The target is an MmeI-like N-terminal domain-containing protein from Bacillota.

Target sequence: MTDIEKRAAAKKFAEIWKDQGYEKGQSQPFWISLLRDVMGVKNPEQFIIFEDQVVLDHTSFIDGIIPETHVLIEQKGINKDLRKAIKQSDGTMLSPFQQAKRYSADLPYSKRPRWIVTCNFKAFLIYFNHTR

Starting minibinder sequence: GGYFRFEGLVDTPDEDEVDVVLVVDDPNVSEEASAEARDIFASFLVGPGVTRDDKRRMARRLAAR

Predicted structure:
């Protein structure tokens, strides 16, 4: 894609999504479109794995993982502040990053992501994974 | 107008934070800065072989803009 085409695609993507993301199920079309239309990934469905079970405790699901680049994705709805702690079922207060880091720590060492991305459909925070 | 705005936060030695916000028609973000932020974010997601130090340098460079 030319630079002009990339810029037009990014503008279109941002216009489509600027007031969306109230349902977590919108994560898949969002990431597929981002990877294909903005990032130039030919086969995004083979590049990102959604809601795949990493059944470490038999109940945990990771929202998204990109194995090739070692990225774990923690998805929130558009109304969530990505820097704010959220009460977990066990009563602890964890930000989206801290939730993702907890999930990562339960993976086998060889499968642990190097990067954690938290997203609420309008912002992305990128973190280095310190559990390595 | 810009579509990505880099708001990197690198304030600890062991943590790098890069905030990429979707921004439509922001007059304060040039299309060049937005395209650079897009390309850096893409390097985190789809770019092979990028080291932690490379990503930290990219994040710090964009945070200084």
């Amino acid at each position: 894609m030319t630079d002009i085409e990339k810029r037009a695609a990014a503008k279109k993507f941002a216009e489509i999504w600027k007031d969306q993301g109230y349902e977590k199920g919108q994560s898949q079309p969002f990431w597929i479109s981002l990877l294909r239309d903005v990032m130039g990934v030919k086969n995004p469905e083979q590049f990102i794995i959604f809601e795949d079970q990493v059944v470490l405790d038999h109940t945990s699901f990771i929202d998204g993982i990109i194995p090739e680049t070692h990225v774990l994705i923690e998805q929130k709805g558009i109304n969530k502040d990505l820097r704010k702690a959220i009460k977990q079922s066990d009563g602890t207060m964890l930000s989206p990053f801290q939730q993702a880091k907890r999930y990562s720590a339960d993976l086998p060492y060889s499968k642990r992501p190097r990067w954690i991305v938290t997203c609420n459909f309008k912002a992305f925070l990128i973190y280095f994974n310190h559990t390595r | 107008g810009g579509y990505f705005r880099f708001e990197g936060l690198v304030d600890t030695p062991d943590e790098d934070e890069v905030d990429v916000v979707l921004v439509v028609d922001d007059p304060n973000v040039s299309e060049e800065a937005s395209a650079e932020a897009r390309d850096i974010f893409a390097s985190f997601l789809v770019g092979p072989g990028v080291t932690r130090d490379d990503k930290r340098r990219m994040a710090r460079r964009l945070a200084a803009r």

All structures and binding outcomes here are computed predictions, untested by experiment.

Would changing the binder's Leu22 to Phe and Val46 to Leu likely compromise its hold on the target? Unlikely; the predicted hold stays about the same. In the binder's second strand, Phe22 keeps leucine's contact with target Phe124, adds a backbone hydrogen bond to it and reaches target Ile126. In the first helix, Leu46 meets target Val41 and Phe47 just as valine does. The added contacts bring no net benefit, and binder Arg38 loses its salt bridge to target Asp3. The starting design remains the incumbent, the best so far.

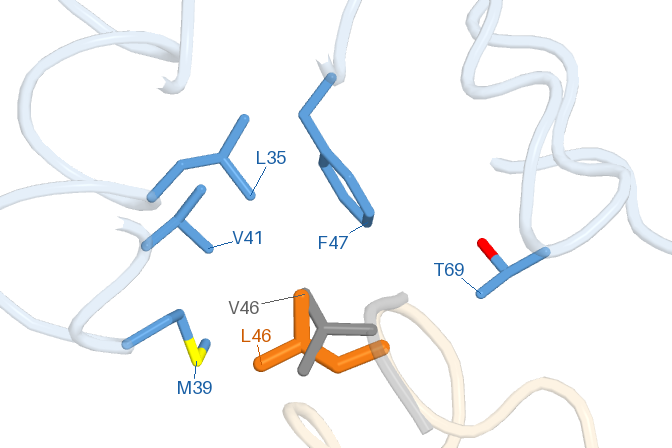
Binder Val46 to Leu, with the old side chain in gray, the new one in orange and target residues, including Val41 and Phe47, in blue. Here and below, any dashes link polar atoms that lie close in one sampled model; the text follows the consensus of the predictions, so the two can differ.

Could Arg38 to Lys with Phe44 to Leu give the binder a tighter hold? No, a looser hold is predicted. In the incumbent's first helix, Arg38 pairs with target Asp3 and rests against target Lys6 and Val38, while Phe44 lies on target Trp115 and Ile126. The edited binder cannot be placed reliably on the target, so contacts cannot explain the decline, and neither edit can be blamed alone.

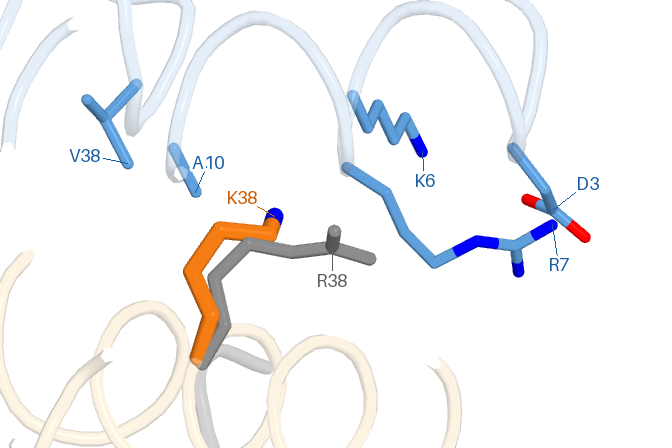
Binder Arg38 to Lys, near target Asp3, Lys6 and Val38.

Does changing binder Phe41 to Leu make the association less stable? No, the modelled association becomes more stable. Phenylalanine at this first-helix position touches target Leu34, Met39, Phe124 and Ile126, whereas leucine keeps only Met39 and Phe124. Contacts also disappear elsewhere, including the salt bridge from binder Arg38 to target Asp3, so extra contact is not the explanation. A smaller aliphatic side chain may simply fit this hydrophobic patch more comfortably than a rigid ring. The design with Leu41 becomes the incumbent.

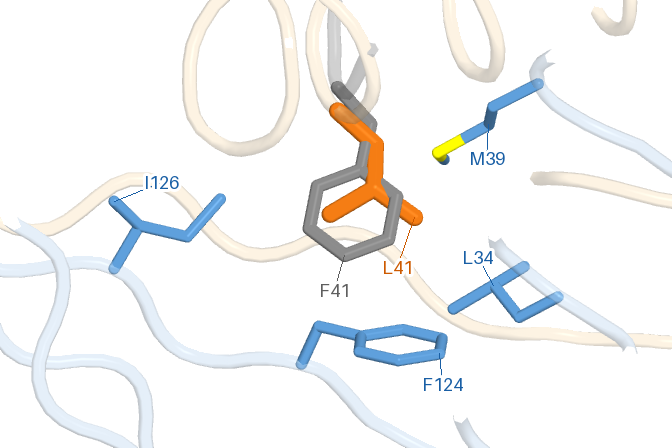
Binder Phe41 to Leu, among target Leu34, Met39, Phe124 and Ile126.

Would Tyr3 to Arg together with Arg38 to Leu likely compromise the binder's hold? Yes, the hold is expected to weaken, and both edits are dropped. Tyr3, in the binder's opening loop, covers Ala10, Lys11 and Ala14 on a target helix; arginine only grazes Ala14. Leu38 retains the contacts with target Lys6 and Val38, but binder Phe4 loses its own contact with Val38. An aromatic ring plausibly suits the alanine surface better than a charged chain, though this design does not separate the edits.

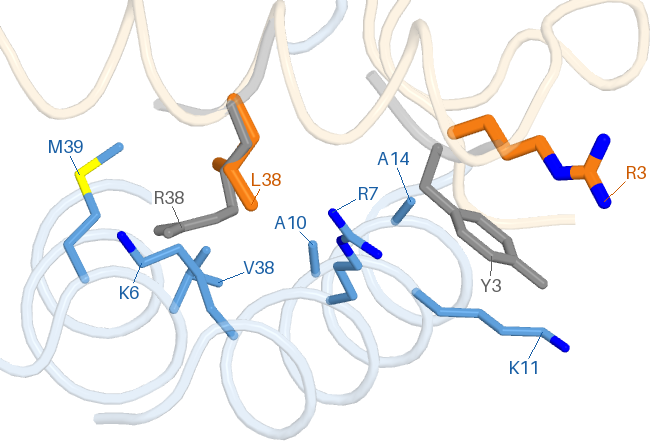
Binder Tyr3 to Arg and Arg38 to Leu, with target Lys6, Ala10, Lys11, Ala14 and Val38.

Could Glu17 to Val tighten the binder's hold? No, the computed hold stays similar. Glu17, in the second strand, forms a salt bridge with target Arg83 and both touches and hydrogen-bonds to target Tyr127. Valine gives up the polar bonds and sits against target Leu125 and Tyr127, while nearby binder Val18 gains contact with target Ile126. Nonpolar packing seems to make up for what is lost. The incumbent keeps Glu17.

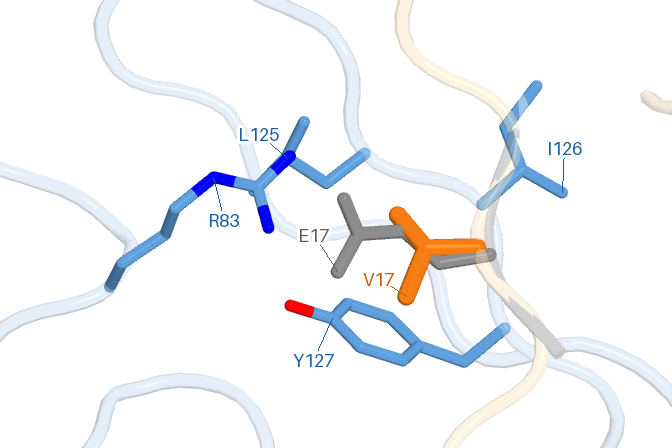
Binder Glu17 to Val, beside target Arg83, Leu125 and Tyr127.

Do the binder edits Val18 to Tyr and Leu45 to Tyr make the association less stable? Yes, it is predicted to be far less stable, and the incumbent stands. Val18 joins the binder's second strand to target Ile126 through a backbone hydrogen bond. Leu45, in the first helix, nestles against target Trp31 and Met39, with its backbone bonded to target Thr69. No dependable bound arrangement emerges for the tyrosine design. Crowding by the larger rings is a reasonable guess, but it could arise at either site.

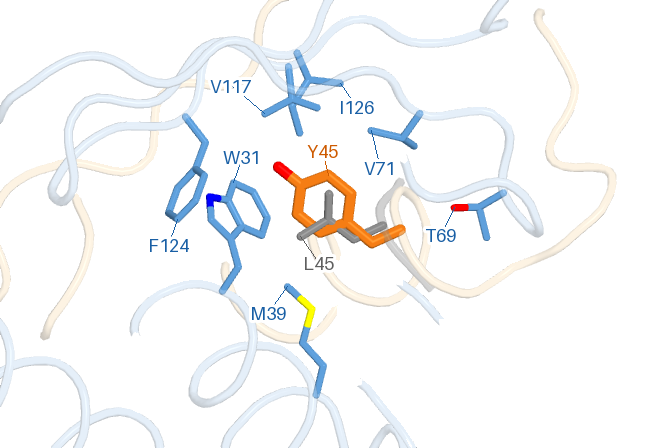
Binder Leu45 to Tyr, with target Trp31, Met39 and Thr69.

Would Arg38 to Leu on its own likely compromise the binder's hold? Yes, the modelled hold loosens, so Arg38 stays. Arginine lies along target Lys6 and Val38, whereas leucine here touches target Ala10 and Val38. Binder Asp39 gains a salt bridge to target Lys6, yet binder Phe4 again parts from target Val38. Both designs carrying Leu38 share that loss, which suggests that the edit disturbs neighboring packing. It also means the earlier decline cannot be pinned on Tyr3 to Arg.

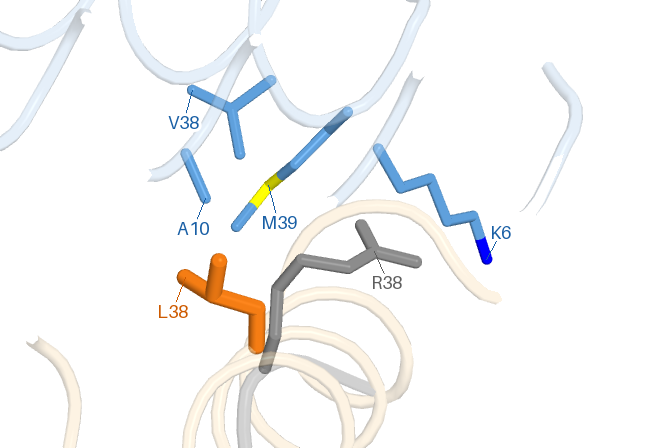
Binder Arg38 to Leu, near target Lys6, Ala10 and Val38.

Could Leu41 to Ala give the binder a tighter hold? No, the prediction is a looser one. Leucine reaches target Met39 and Phe124, while alanine's methyl group merely brushes Met39. Since leucine outranks both phenylalanine and alanine, this site appears to prefer a medium-sized hydrophobic group that fills the space without crowding it. Leu41 is retained.

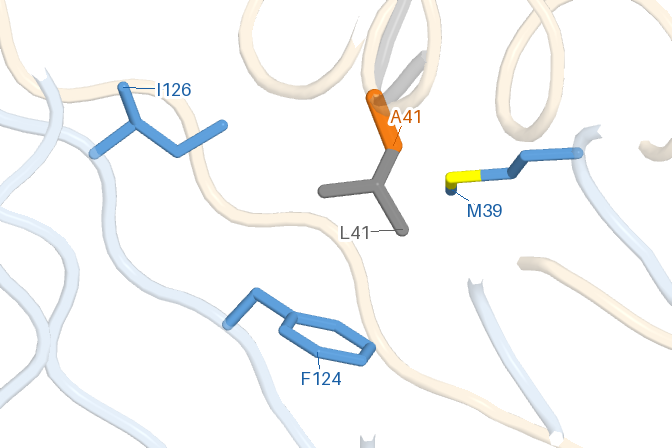
Binder Leu41 to Ala, facing target Met39, Phe124 and Ile126.

Does changing binder Leu45 to His destabilize the association? Yes, computed stability falls sharply, and the edit is discarded. Leucine lies against the nonpolar side chains of target Trp31 and Met39; with histidine, the binder's position is too uncertain for contacts to be read. A polar ring is probably a poor match for this greasy site, which would also fit the result for the design containing Tyr45.

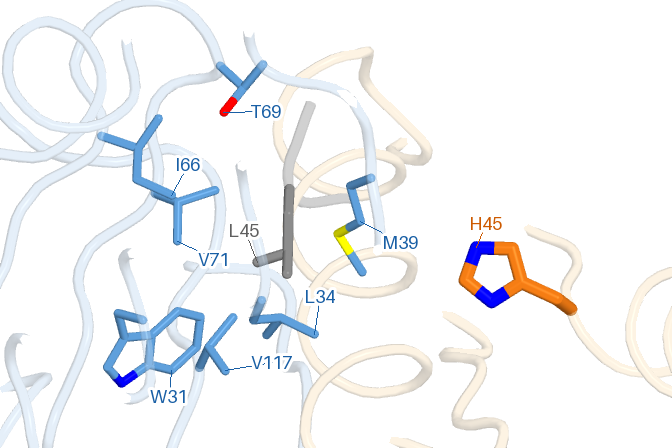
Binder Leu45 to His, with the variant overlaid on the earlier design's pose near target Trp31, Met39 and Thr69.

Would Asp16 to Leu with Phe44 to Val likely compromise the binder's hold? Unlikely; the hold is predicted to tighten. Asp16, in the second strand, only skims target Ile126, Tyr127, Phe128 and His130. Leucine settles against target Trp115 and Phe128 and makes a backbone hydrogen bond with the latter. Val44 preserves phenylalanine's contacts with target Trp115 and Ile126 using less bulk. Better strand pairing, an easier helix fit or both could be responsible, as neither edit is tested alone. Both pass into the new incumbent.

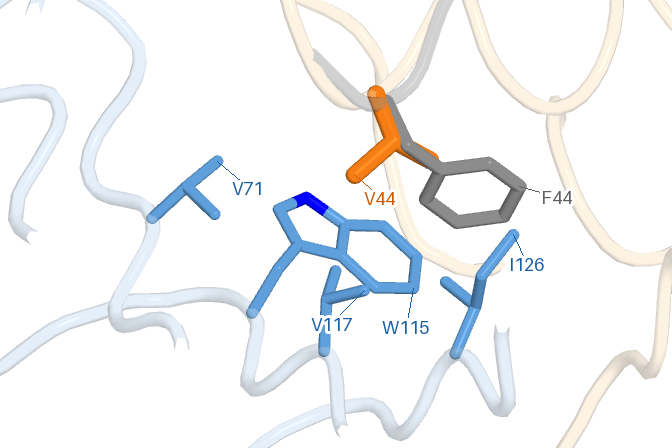
Binder Phe44 to Val, beside target Trp115 and Ile126.

Could Val24 to Gly strengthen the binder's hold? No, the expected hold is looser. From the loop after the second strand, valine leans on target Ala14 and Lys18, while glycine makes no lasting contact. Removing the side chain probably costs that packing and may also leave the loop more flexible. The incumbent keeps Val24.

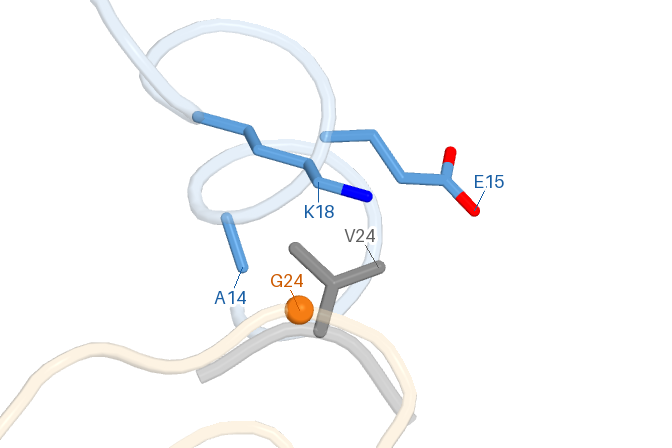
Binder Val24 to Gly, near target Ala14, Glu15 and Lys18.

Does changing binder Val21 to Met make the association less stable? No, predicted stability is about the same. Valine, in the second strand, touches target Lys122 and Ala123; methionine touches only Lys122. Elsewhere, binder Glu17 gains a hydrogen bond to target Tyr127. The position seems to tolerate a longer side chain without profiting from it, and Val21 stays.

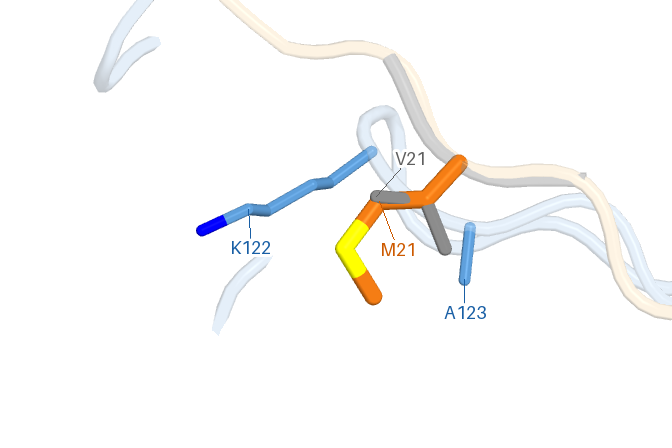
Binder Val21 to Met, beside target Lys122 and Ala123.

Would Phe4 to Ser likely compromise the binder's hold? Yes, the predicted hold is far weaker, so Phe4 is kept. Its ring extends from the first strand onto target Ala10 and Val38, whereas serine finds no steady partner. Binder Tyr3 also loses target Ala10 and Ala14, and contacts gained elsewhere do not compensate. The phenylalanine likely serves both as a hydrophobic anchor and as a support for its neighbor.

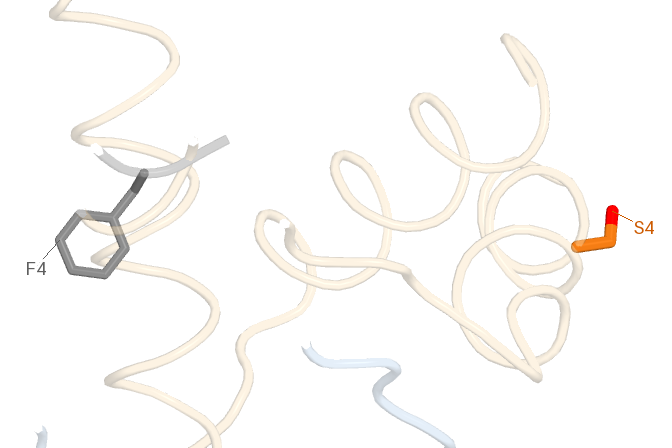
Binder Phe4 to Ser, with the old binder overlaid on the new pose and no target residue near enough to draw.

Could Lys55 to Ile give the binder a tighter hold? Yes, the modelled hold is far tighter. At this second-helix position, both residues rest on target Trp115. Binder Glu17 gains a hydrogen bond to target Tyr127, and binder Leu16 loses touch with Trp115, but these shifts hardly explain so large a gain. A branched, uncharged side chain may cover the tryptophan better while avoiding the cost of shielding a charge from water. The design with Ile55 becomes the incumbent.

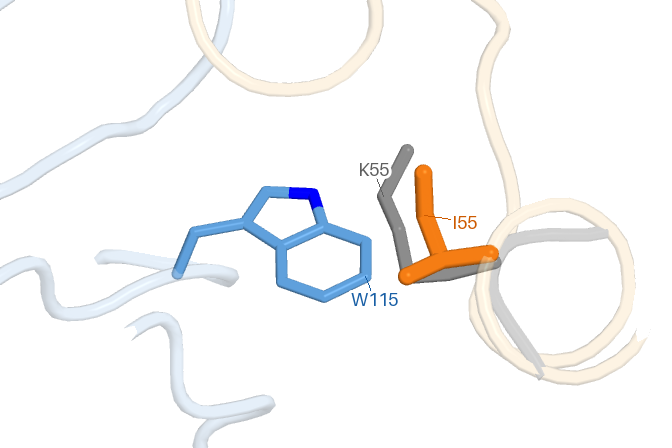
Binder Lys55 to Ile, against target Trp115.

Does changing binder Asp14 to Arg destabilize the association? No, computed stability is essentially unchanged. Either residue in this loop hydrogen-bonds to target His130 through its backbone, which probably explains why reversing the side chain's charge matters so little. The incumbent keeps Asp14.

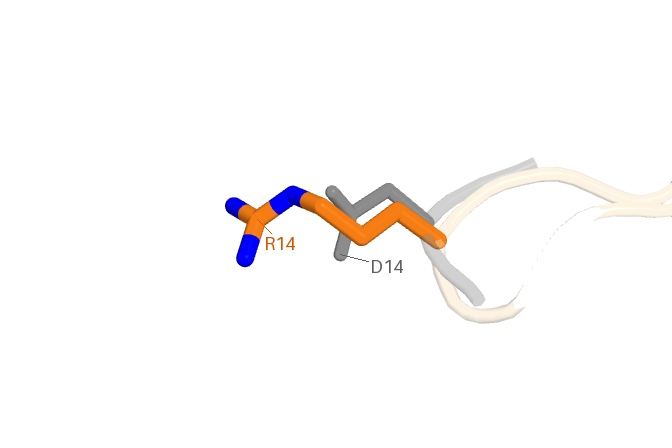
Binder Asp14 to Arg, with no target residue near enough to draw.

Would Ile55 to Val likely compromise the binder's hold? Unlikely; the hold is expected to stay much the same. Valine is one carbon shorter but still meets target Trp115, suggesting that branched, nonpolar character matters more here than exact length. Ile55 remains in place.

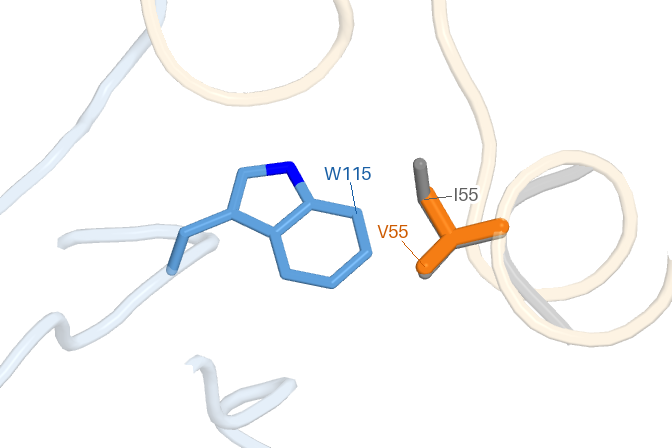
Binder Ile55 to Val, against target Trp115.

The best design overall carries Asp16 to Leu, Phe41 to Leu, Phe44 to Val and Lys55 to Ile. It is predicted to bind far better than the starting design, and its interface is modelled with confidence.

Final sequence: GGYFRFEGLVDTPDELEVDVVLVVDDPNVSEEASAEARDILASVLVGPGVTRDDIRRMARRLAAR

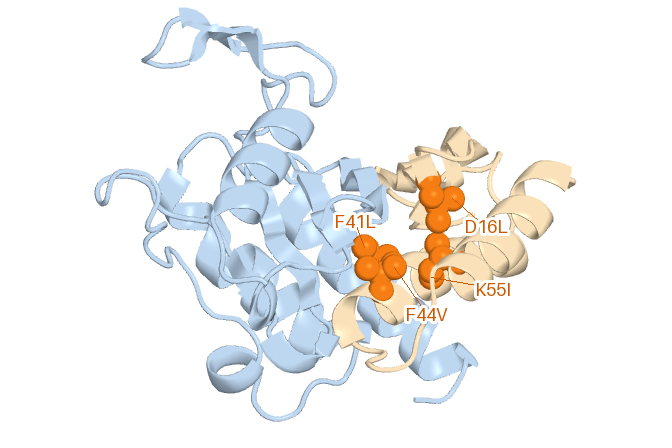
The whole final complex, with the target in pale blue, the binder in pale orange and the side chains that differ from the start as orange spheres.

The predictions favor a binder whose helices meet this target's hydrophobic surface with moderately sized aliphatic side chains. Binder Leu41 lies on target Met39, Phe124 and Ile126, binder Leu45 on target Trp31, Met39 and Ile66, and isoleucine or valine at binder position 55 on target Trp115. Binder Leu16 and Val44 are favored as a pair. Alongside, the binder's second strand makes backbone hydrogen bonds with target Lys122, Phe124, Ile126 and Phe128. Against the target's helices, the favored binder keeps aromatic Phe4, nonpolar Val24 and arginine at position 38.

Binder positions 14, 17 and 21 tolerate the alternatives tried, as do 22 and 46 when edited together. The predictions disfavor very small residues at binder positions 4, 24 and 41, a bulky ring at 41, leucine at 38, a polar ring at 45 and lysine at 55.